The surface we are looking at is mostly helical and rich in methionine, with oily side chains interspersed among charged ones. It belongs to a YbaB/EbfC DNA-binding family protein from Glycomyces, and a 94-residue minibinder covers it with its second, third and fourth helices. Nobody has measured binding here: every structure and every outcome is a computed prediction.

Here is the target: MTDRNRDPQEMLRRLEQMQADAEQMMARYEQLADEMGASEVEVVSEDGLLRVKLDAEGKVAQIGIDEYAMRMRQSLAPSIMMLIEQAKAEYGVKMTEMAQSLLGDRMDVMGMVRSTLPEDQRARFDRERGL

And here is the starting binder: MSEKEERKLFEKLLKKLEKEVKKLFKKLKHLSKEAKEKFIKPFIESLRKMSFKEFKENAGPILLSLKVTQGVPKEDIKRLKIIVWFEIKKIDKN

Structure prediction before any mutation:
Amino acid sequence: MTDRNRDPQEMLRRLEQMQADAEQMMARYEQLADEMGASEVEVVSEDGLLRVKLDAEGKVAQIGIDEYAMRMRQSLAPSIMMLIEQAKAEYGVKMTEMAQSLLGDRMDVMGMVRSTLPEDQRARFDRERGL
Amino acid sequence: MSEKEERKLFEKLLKKLEKEVKKLFKKLKHLSKEAKEKFIKPFIESLRKMSFKEFKENAGPILLSLKVTQGVPKEDIKRLKIIVWFEIKKIDKN
Repeated sequence: MTDRNRDPQEMLRRLEQMQADAEQMMARYEQLADEMGASEVEVVSEDGLLRVKLDAEGKVAQIGIDEYAMRMRQSLAPSIMMLIEQAKAEYGVKMTEMAQSLLGDRMDVMGMVRSTLPEDQRARFDRERGL
Repeated sequence: MSEKEERKLFEKLLKKLEKEVKKLFKKLKHLSKEAKEKFIKPFIESLRKMSFKEFKENAGPILLSLKVTQGVPKEDIKRLKIIVWFEIKKIDKN
């Protein structure tokens, strides 16, 4: 009786199946990210004059600056940087919530991510997750 | 196969996974020093609390969580999935 793991044609089929399974997993991730809105993170400053939008990979895709924001002068750049950090924090929480949703009670993903953060960033993480 | 033998093999799988994730995290430049130092051990310990059956049924989402939470590139996730699949089949074959 031939061992299926030693058959060259069976090994090729198994490799193809593993690659297909991996691609299916990635497609499911993309679908879940779309359903949870993680690819559409946008934050707006309190005065409504600044906007930051992130792409699906969490990178800055757009910065909106209202004409009246130019009155900030020297504080404009620091304000944009703060808004970018806020957007990245929101993105991180949404992505962590998505991973937690995938795993349910089987793994405490939120706790693990929180534990890897510096203490000052933990407060921001808790705020963004509604604690 | 006995539950005790299956558990032993599952522990070996987790050790291999830990080694591969450590190697991967070492090369990833976007990860903070704290992520490289503090994430992997709790991650593996969470998996150790699972049965082999729970791990096998959830291996995809488990590995995807690395991309989602740590920004592991999708090509690295695909490679880890293949490695984990081979280790699972070694256990199922026994």

The binder's second helix lies against the target's M107, M112 and T116. Its third meets the patch around target Y29, M95 and L102, and its fourth runs along the target from R14 to M26. Each design is made from the best so far, which we'll call the current lead, and compared with it.

We begin with E34N and F39S, both in the binder's second helix, and the pair is predicted to be strongly deleterious. In the starting design, E34 rests on target P118 and F39 on target M112 and T116. After the mutations, the binder cannot be placed reliably. Losing the aromatic ring is a plausible cause, but we cannot separate the two changes.

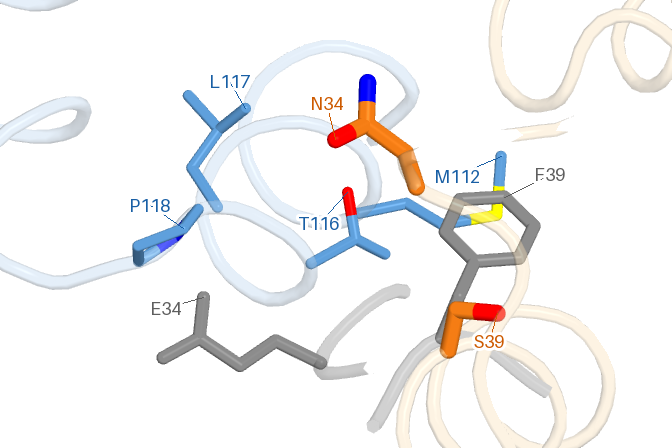
Binder mutations E34N and F39S near target M112, T116 and P118, with old side chains in gray, new ones in orange and target residues in blue. Throughout, dashed lines are the polar contacts of just the one model drawn; the text counts only contacts that most of the models share.

Back at the starting sequence, we try L64A with K67V in the third helix. Predicted binding is weaker. L64 ordinarily nestles among target M25, M26, Y29 and L102, while K67 touches target M26 and Y29 and forms a salt bridge with target E57. The variant has no dependable docked position, perhaps because the shorter side chains cannot reach those partners.

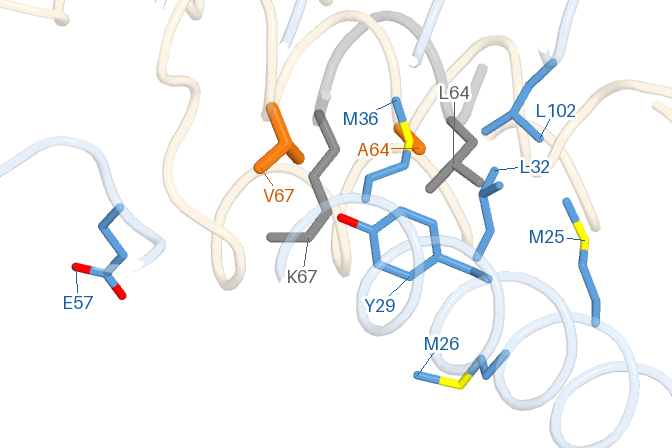
Binder mutations L64A and K67V with target M25, M26, Y29, E57 and L102.

E37K, a charge reversal in the second helix, is predicted to be neutral. Neither side chain keeps a steady hold on the target, which probably explains the indifference. The starting design remains the current lead.

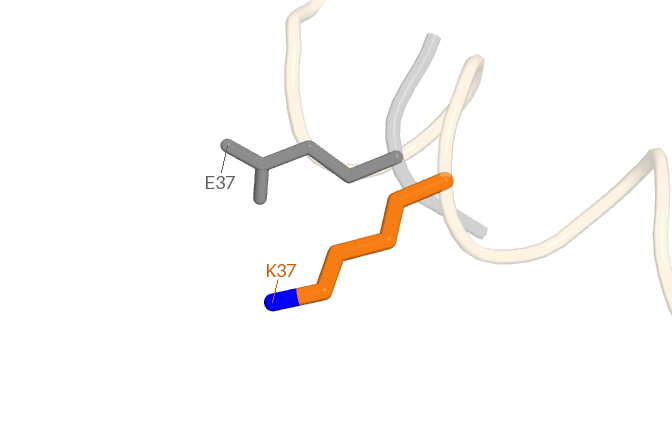
Binder mutation E37K, with no target residue near enough to show.

Further along that helix comes P42D, and the modelled interface improves. Proline and aspartate both lie against target M112, so the direct contact says little about why. Proline lacks the backbone hydrogen that a helix uses for bonding, and replacing it may let the helix sit more comfortably. Elsewhere, binder A35 gains target T116 and binder K81 gains target M25, though the third helix loses some packing. We carry D42 forward.

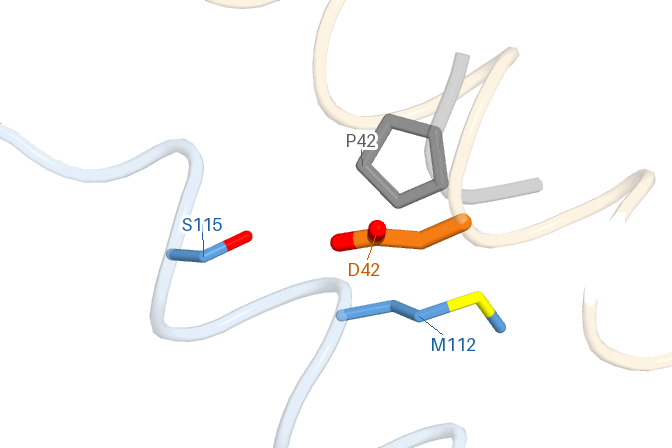
Binder mutation P42D beside target M112 and S115.

Now take V68M, in the third helix. This design is expected to be a stronger binder. In the current lead, valine touches target M95 and M98; methionine keeps those and extends to Y29, A99 and L102. The longer, flexible side chain seems to fill this hydrophobic hollow more completely. M68 joins the current lead.

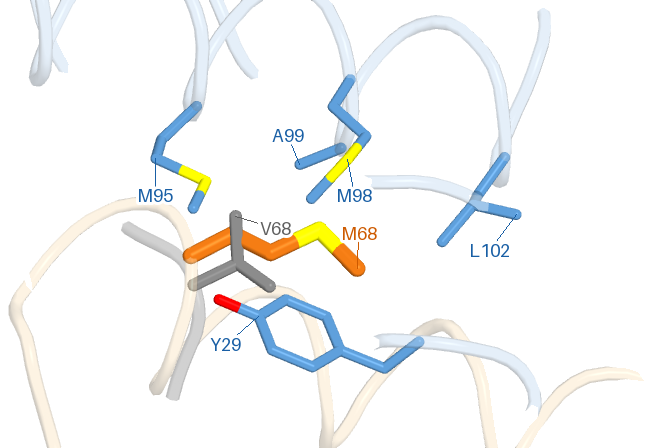
Binder mutation V68M among target Y29, M95, M98, A99 and L102.

With F43M, in the second helix, the modelled interface deteriorates sharply. The phenylalanine leans on target M107, whereas the methionine turns to target M112, and the whole binder shifts. Despite new packing on target L102 and L103, binder N58 loses its hydrogen bond to target R106, and binder L64 leaves target M25 and M26. The ring may help set the binder's position, and it stays.

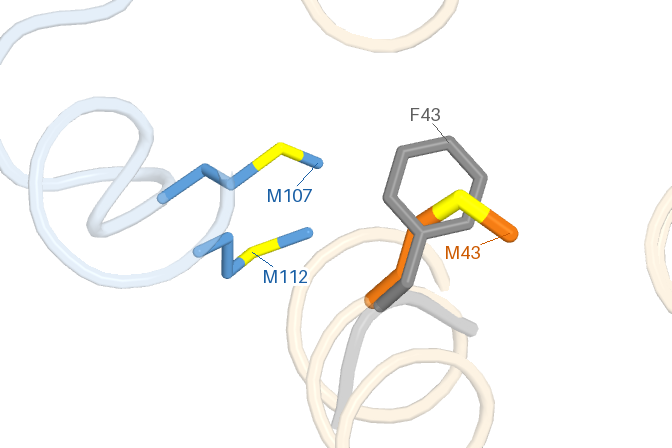
Binder mutation F43M near target M107 and M112, with the old binder superimposed on the new pose.

What about I62K, in the third helix? Predicted binding is much weaker. The isoleucine only grazes target L103, yet with lysine no convincing complex emerges. So light a contact hardly explains that; possibly the charge is costly in these oily surroundings, or disturbs the binder's own fold.

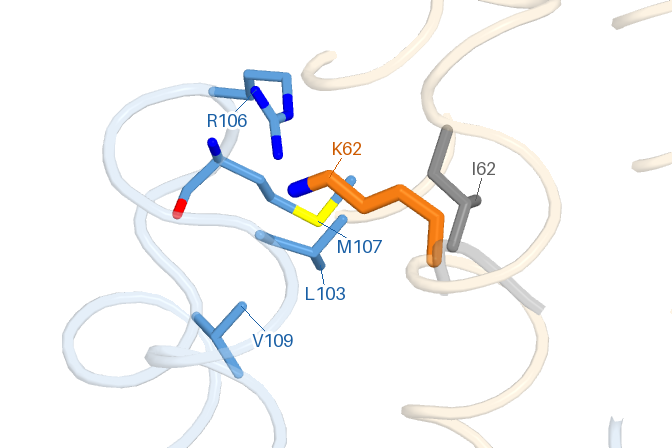
Binder mutation I62K, superimposed on the earlier pose, with target L103, R106, M107 and V109.

We return to binder position 68 with M68W, and predicted binding is essentially unchanged. Tryptophan meets the same target residues as methionine: Y29, M95, M98, A99 and L102. The hollow apparently accepts extra bulk without rewarding it, so we keep M68.

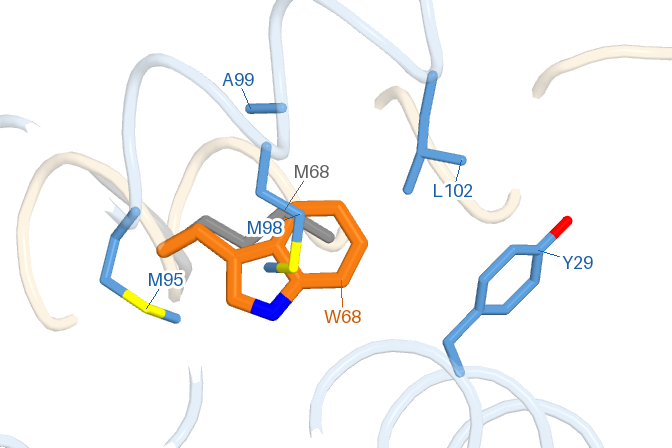
Binder mutation M68W with target Y29, M95, M98, A99 and L102.

The next design pairs K67H in the third helix with K81M in the fourth, a combination predicted to be beneficial. Histidine gives up the lysine's contact with target M26 and its salt bridge to target E57, but stays against target Y29 and hydrogen-bonds to it. At binder position 81, methionine retains target M25 and adds A22, while nearby binder W85 gains target D21 and A22. The hydrogen bond, the added packing or both could be responsible. Both mutations enter the current lead.

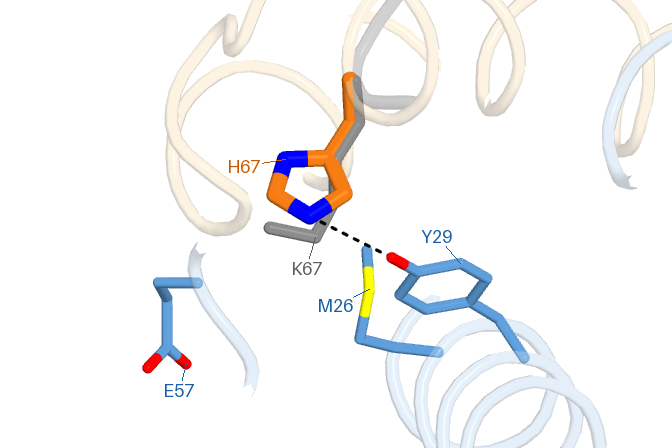
Binder mutation K67H with target M26, Y29 and E57.

Staying in the fourth helix, we combine K78W and K89V. The result is expected to be a weaker binder. Tryptophan keeps the lysine's contacts with target A22 and E23 but exchanges M26 for Q19; valine keeps target M18 and adds M11. Although binder D92 gains a salt bridge to target R14, binder M81 loses target M25, and binder I82 loses target M18 and Q19. The gains may come at the expense of the packing in between, and neither mutation is kept.

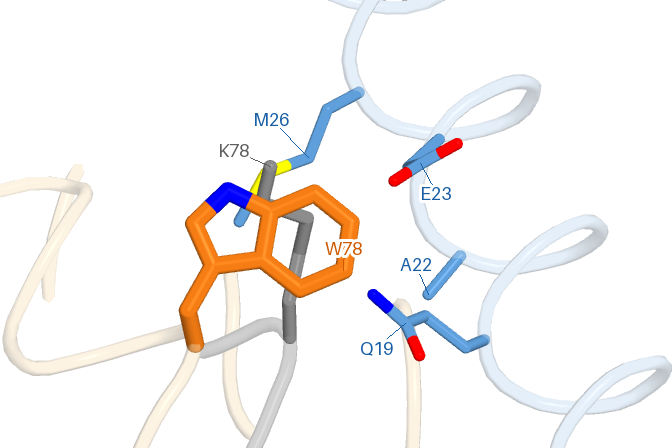
Binder mutation K78W with target Q19, A22, E23 and M26.

F43I together with K93I leaves the modelled interface about as good as before. In the second helix, F43 now spans target M107 and M112, and isoleucine holds only M112. At the end of the fourth helix, K93I removes a positive charge close to target R14 and just brushes target N5. A loss and a gain might be cancelling, or both changes might be harmless. The current lead stands.

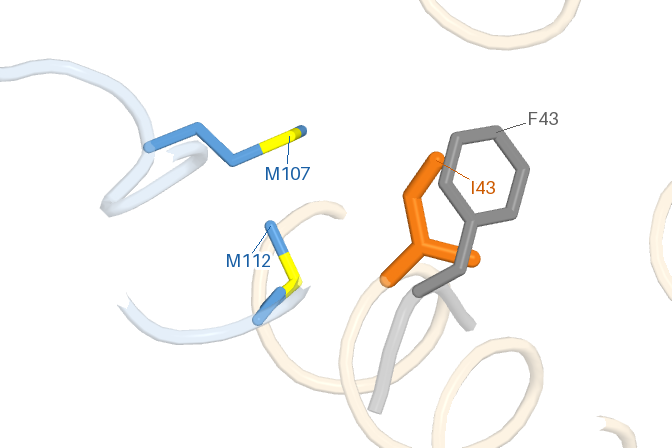
Binder mutation F43I beside target M107 and M112.

Next is F39K in the second helix, which is predicted to be highly deleterious. Phenylalanine covers target M112 and T116. Lysine stays on T116 and even hydrogen-bonds to it, but loses M112, as does binder F43. A polar bond appears to be poor compensation for uncovering that methionine.

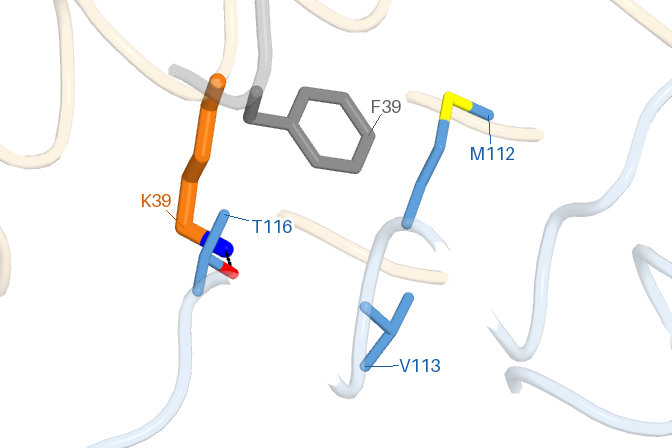
Binder mutation F39K with target M112, V113 and T116.

When K78W is made alone, the modelled interface deteriorates. Lysine lies along target A22, E23 and M26, and this time tryptophan keeps A22 and M26 but leaves E23. Binder W85 also loses target A22. Both designs containing W78 put a bulky, uncharged ring in place of a flexible, positive side chain near the target's acidic E23, which may be their shared problem.

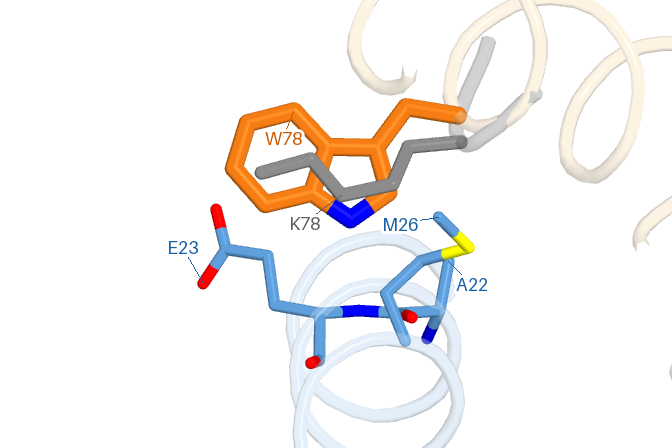
Binder mutation K78W with target A22, E23 and M26.

Then we try F43R, and predicted binding is far weaker. Of the phenylalanine's target partners, M107 and M112, arginine retains only M107, and binder S46 loses its own contact there. A charged group probably suits this methionine patch badly. Charge cannot be the whole story at this position, though, since uncharged methionine also fares poorly; shape seems to matter too.

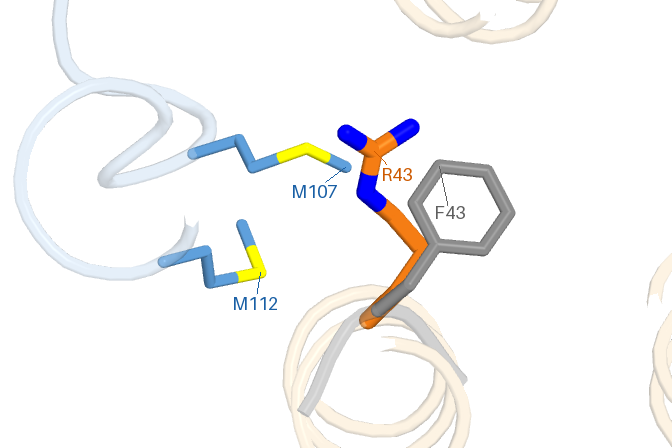
Binder mutation F43R beside target M107 and M112.

K38S, also in the second helix, makes no appreciable difference to predicted binding. Lysine rests against target S115 and serine scarcely reaches it, suggesting that this contact contributes little. K38 remains.

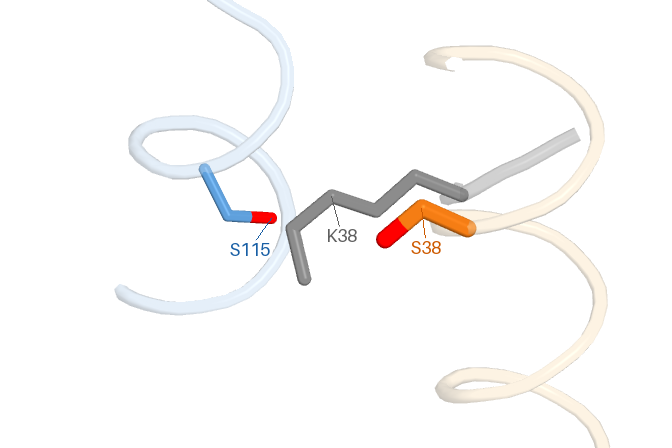
Binder mutation K38S next to target S115.

Now consider L47Y in the second helix with N58Q in the third. Together they are predicted to be deleterious. Leucine sits against target M107, which tyrosine only skims. Glutamine still touches target R106 but lacks the hydrogen bond that asparagine makes. Either larger side chain could be spoiling a close fit, and we set both aside.

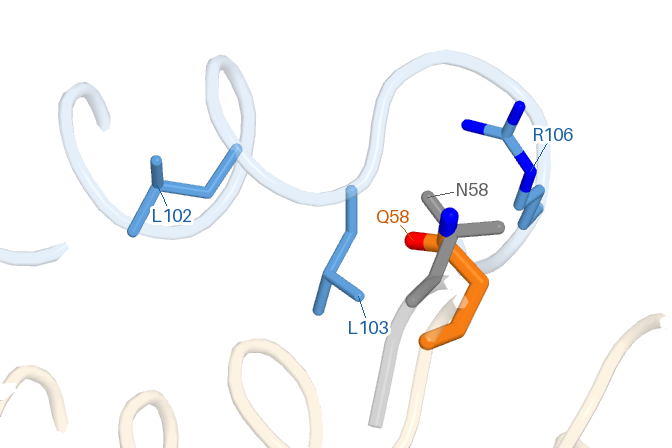
Binder mutation N58Q with target L102, L103 and R106.

The best design overall therefore carries P42D, K67H, V68M and K81M. Its interface is modelled with confidence, and it is expected to be a much stronger binder than the starting design.

Here is its sequence: MSEKEERKLFEKLLKKLEKEVKKLFKKLKHLSKEAKEKFIKDFIESLRKMSFKEFKENAGPILLSLHMTQGVPKEDIKRLMIIVWFEIKKIDKN

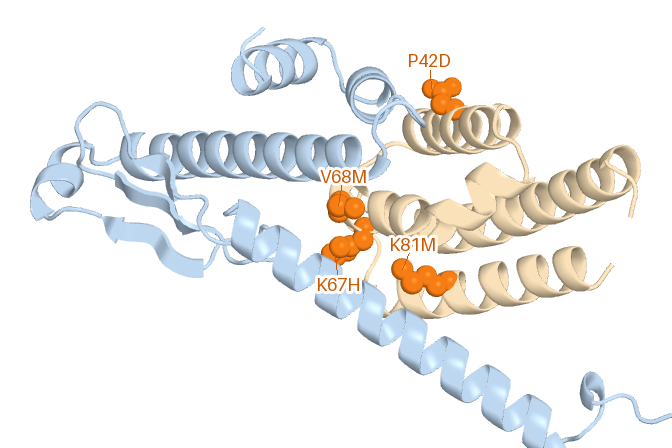
The whole final complex, with the target in pale blue, the binder in pale orange and the side chains from P42D, K67H, V68M and K81M as orange spheres.

So what does this target want from a binder? The predictions favor well-fitted hydrophobic cover for its methionines. On the binder's second helix, that means F39 and F43 over target M107, M112 and T116, with aspartate preferred to proline at position 42. On the third, it means a large nonpolar side chain at 68, methionine or tryptophan, reaching from target Y29 to L102. Binder L47, L64 and M81 extend that cover, although they are tested only in paired mutations.

Around this core, the favored design has binder N58 and H67 hydrogen-bonding to target R106 and Y29, and keeps lysine at binder position 78 near target E23. Binder positions 37 and 38 look more forgiving. The predictions argue against a positive charge at binder positions 39, 43 or 62, methionine at 43, tryptophan at 78, and shortening 64 and 67 together. They favor added bulk where there is hydrophobic space to fill and the neighboring packing can stay in place.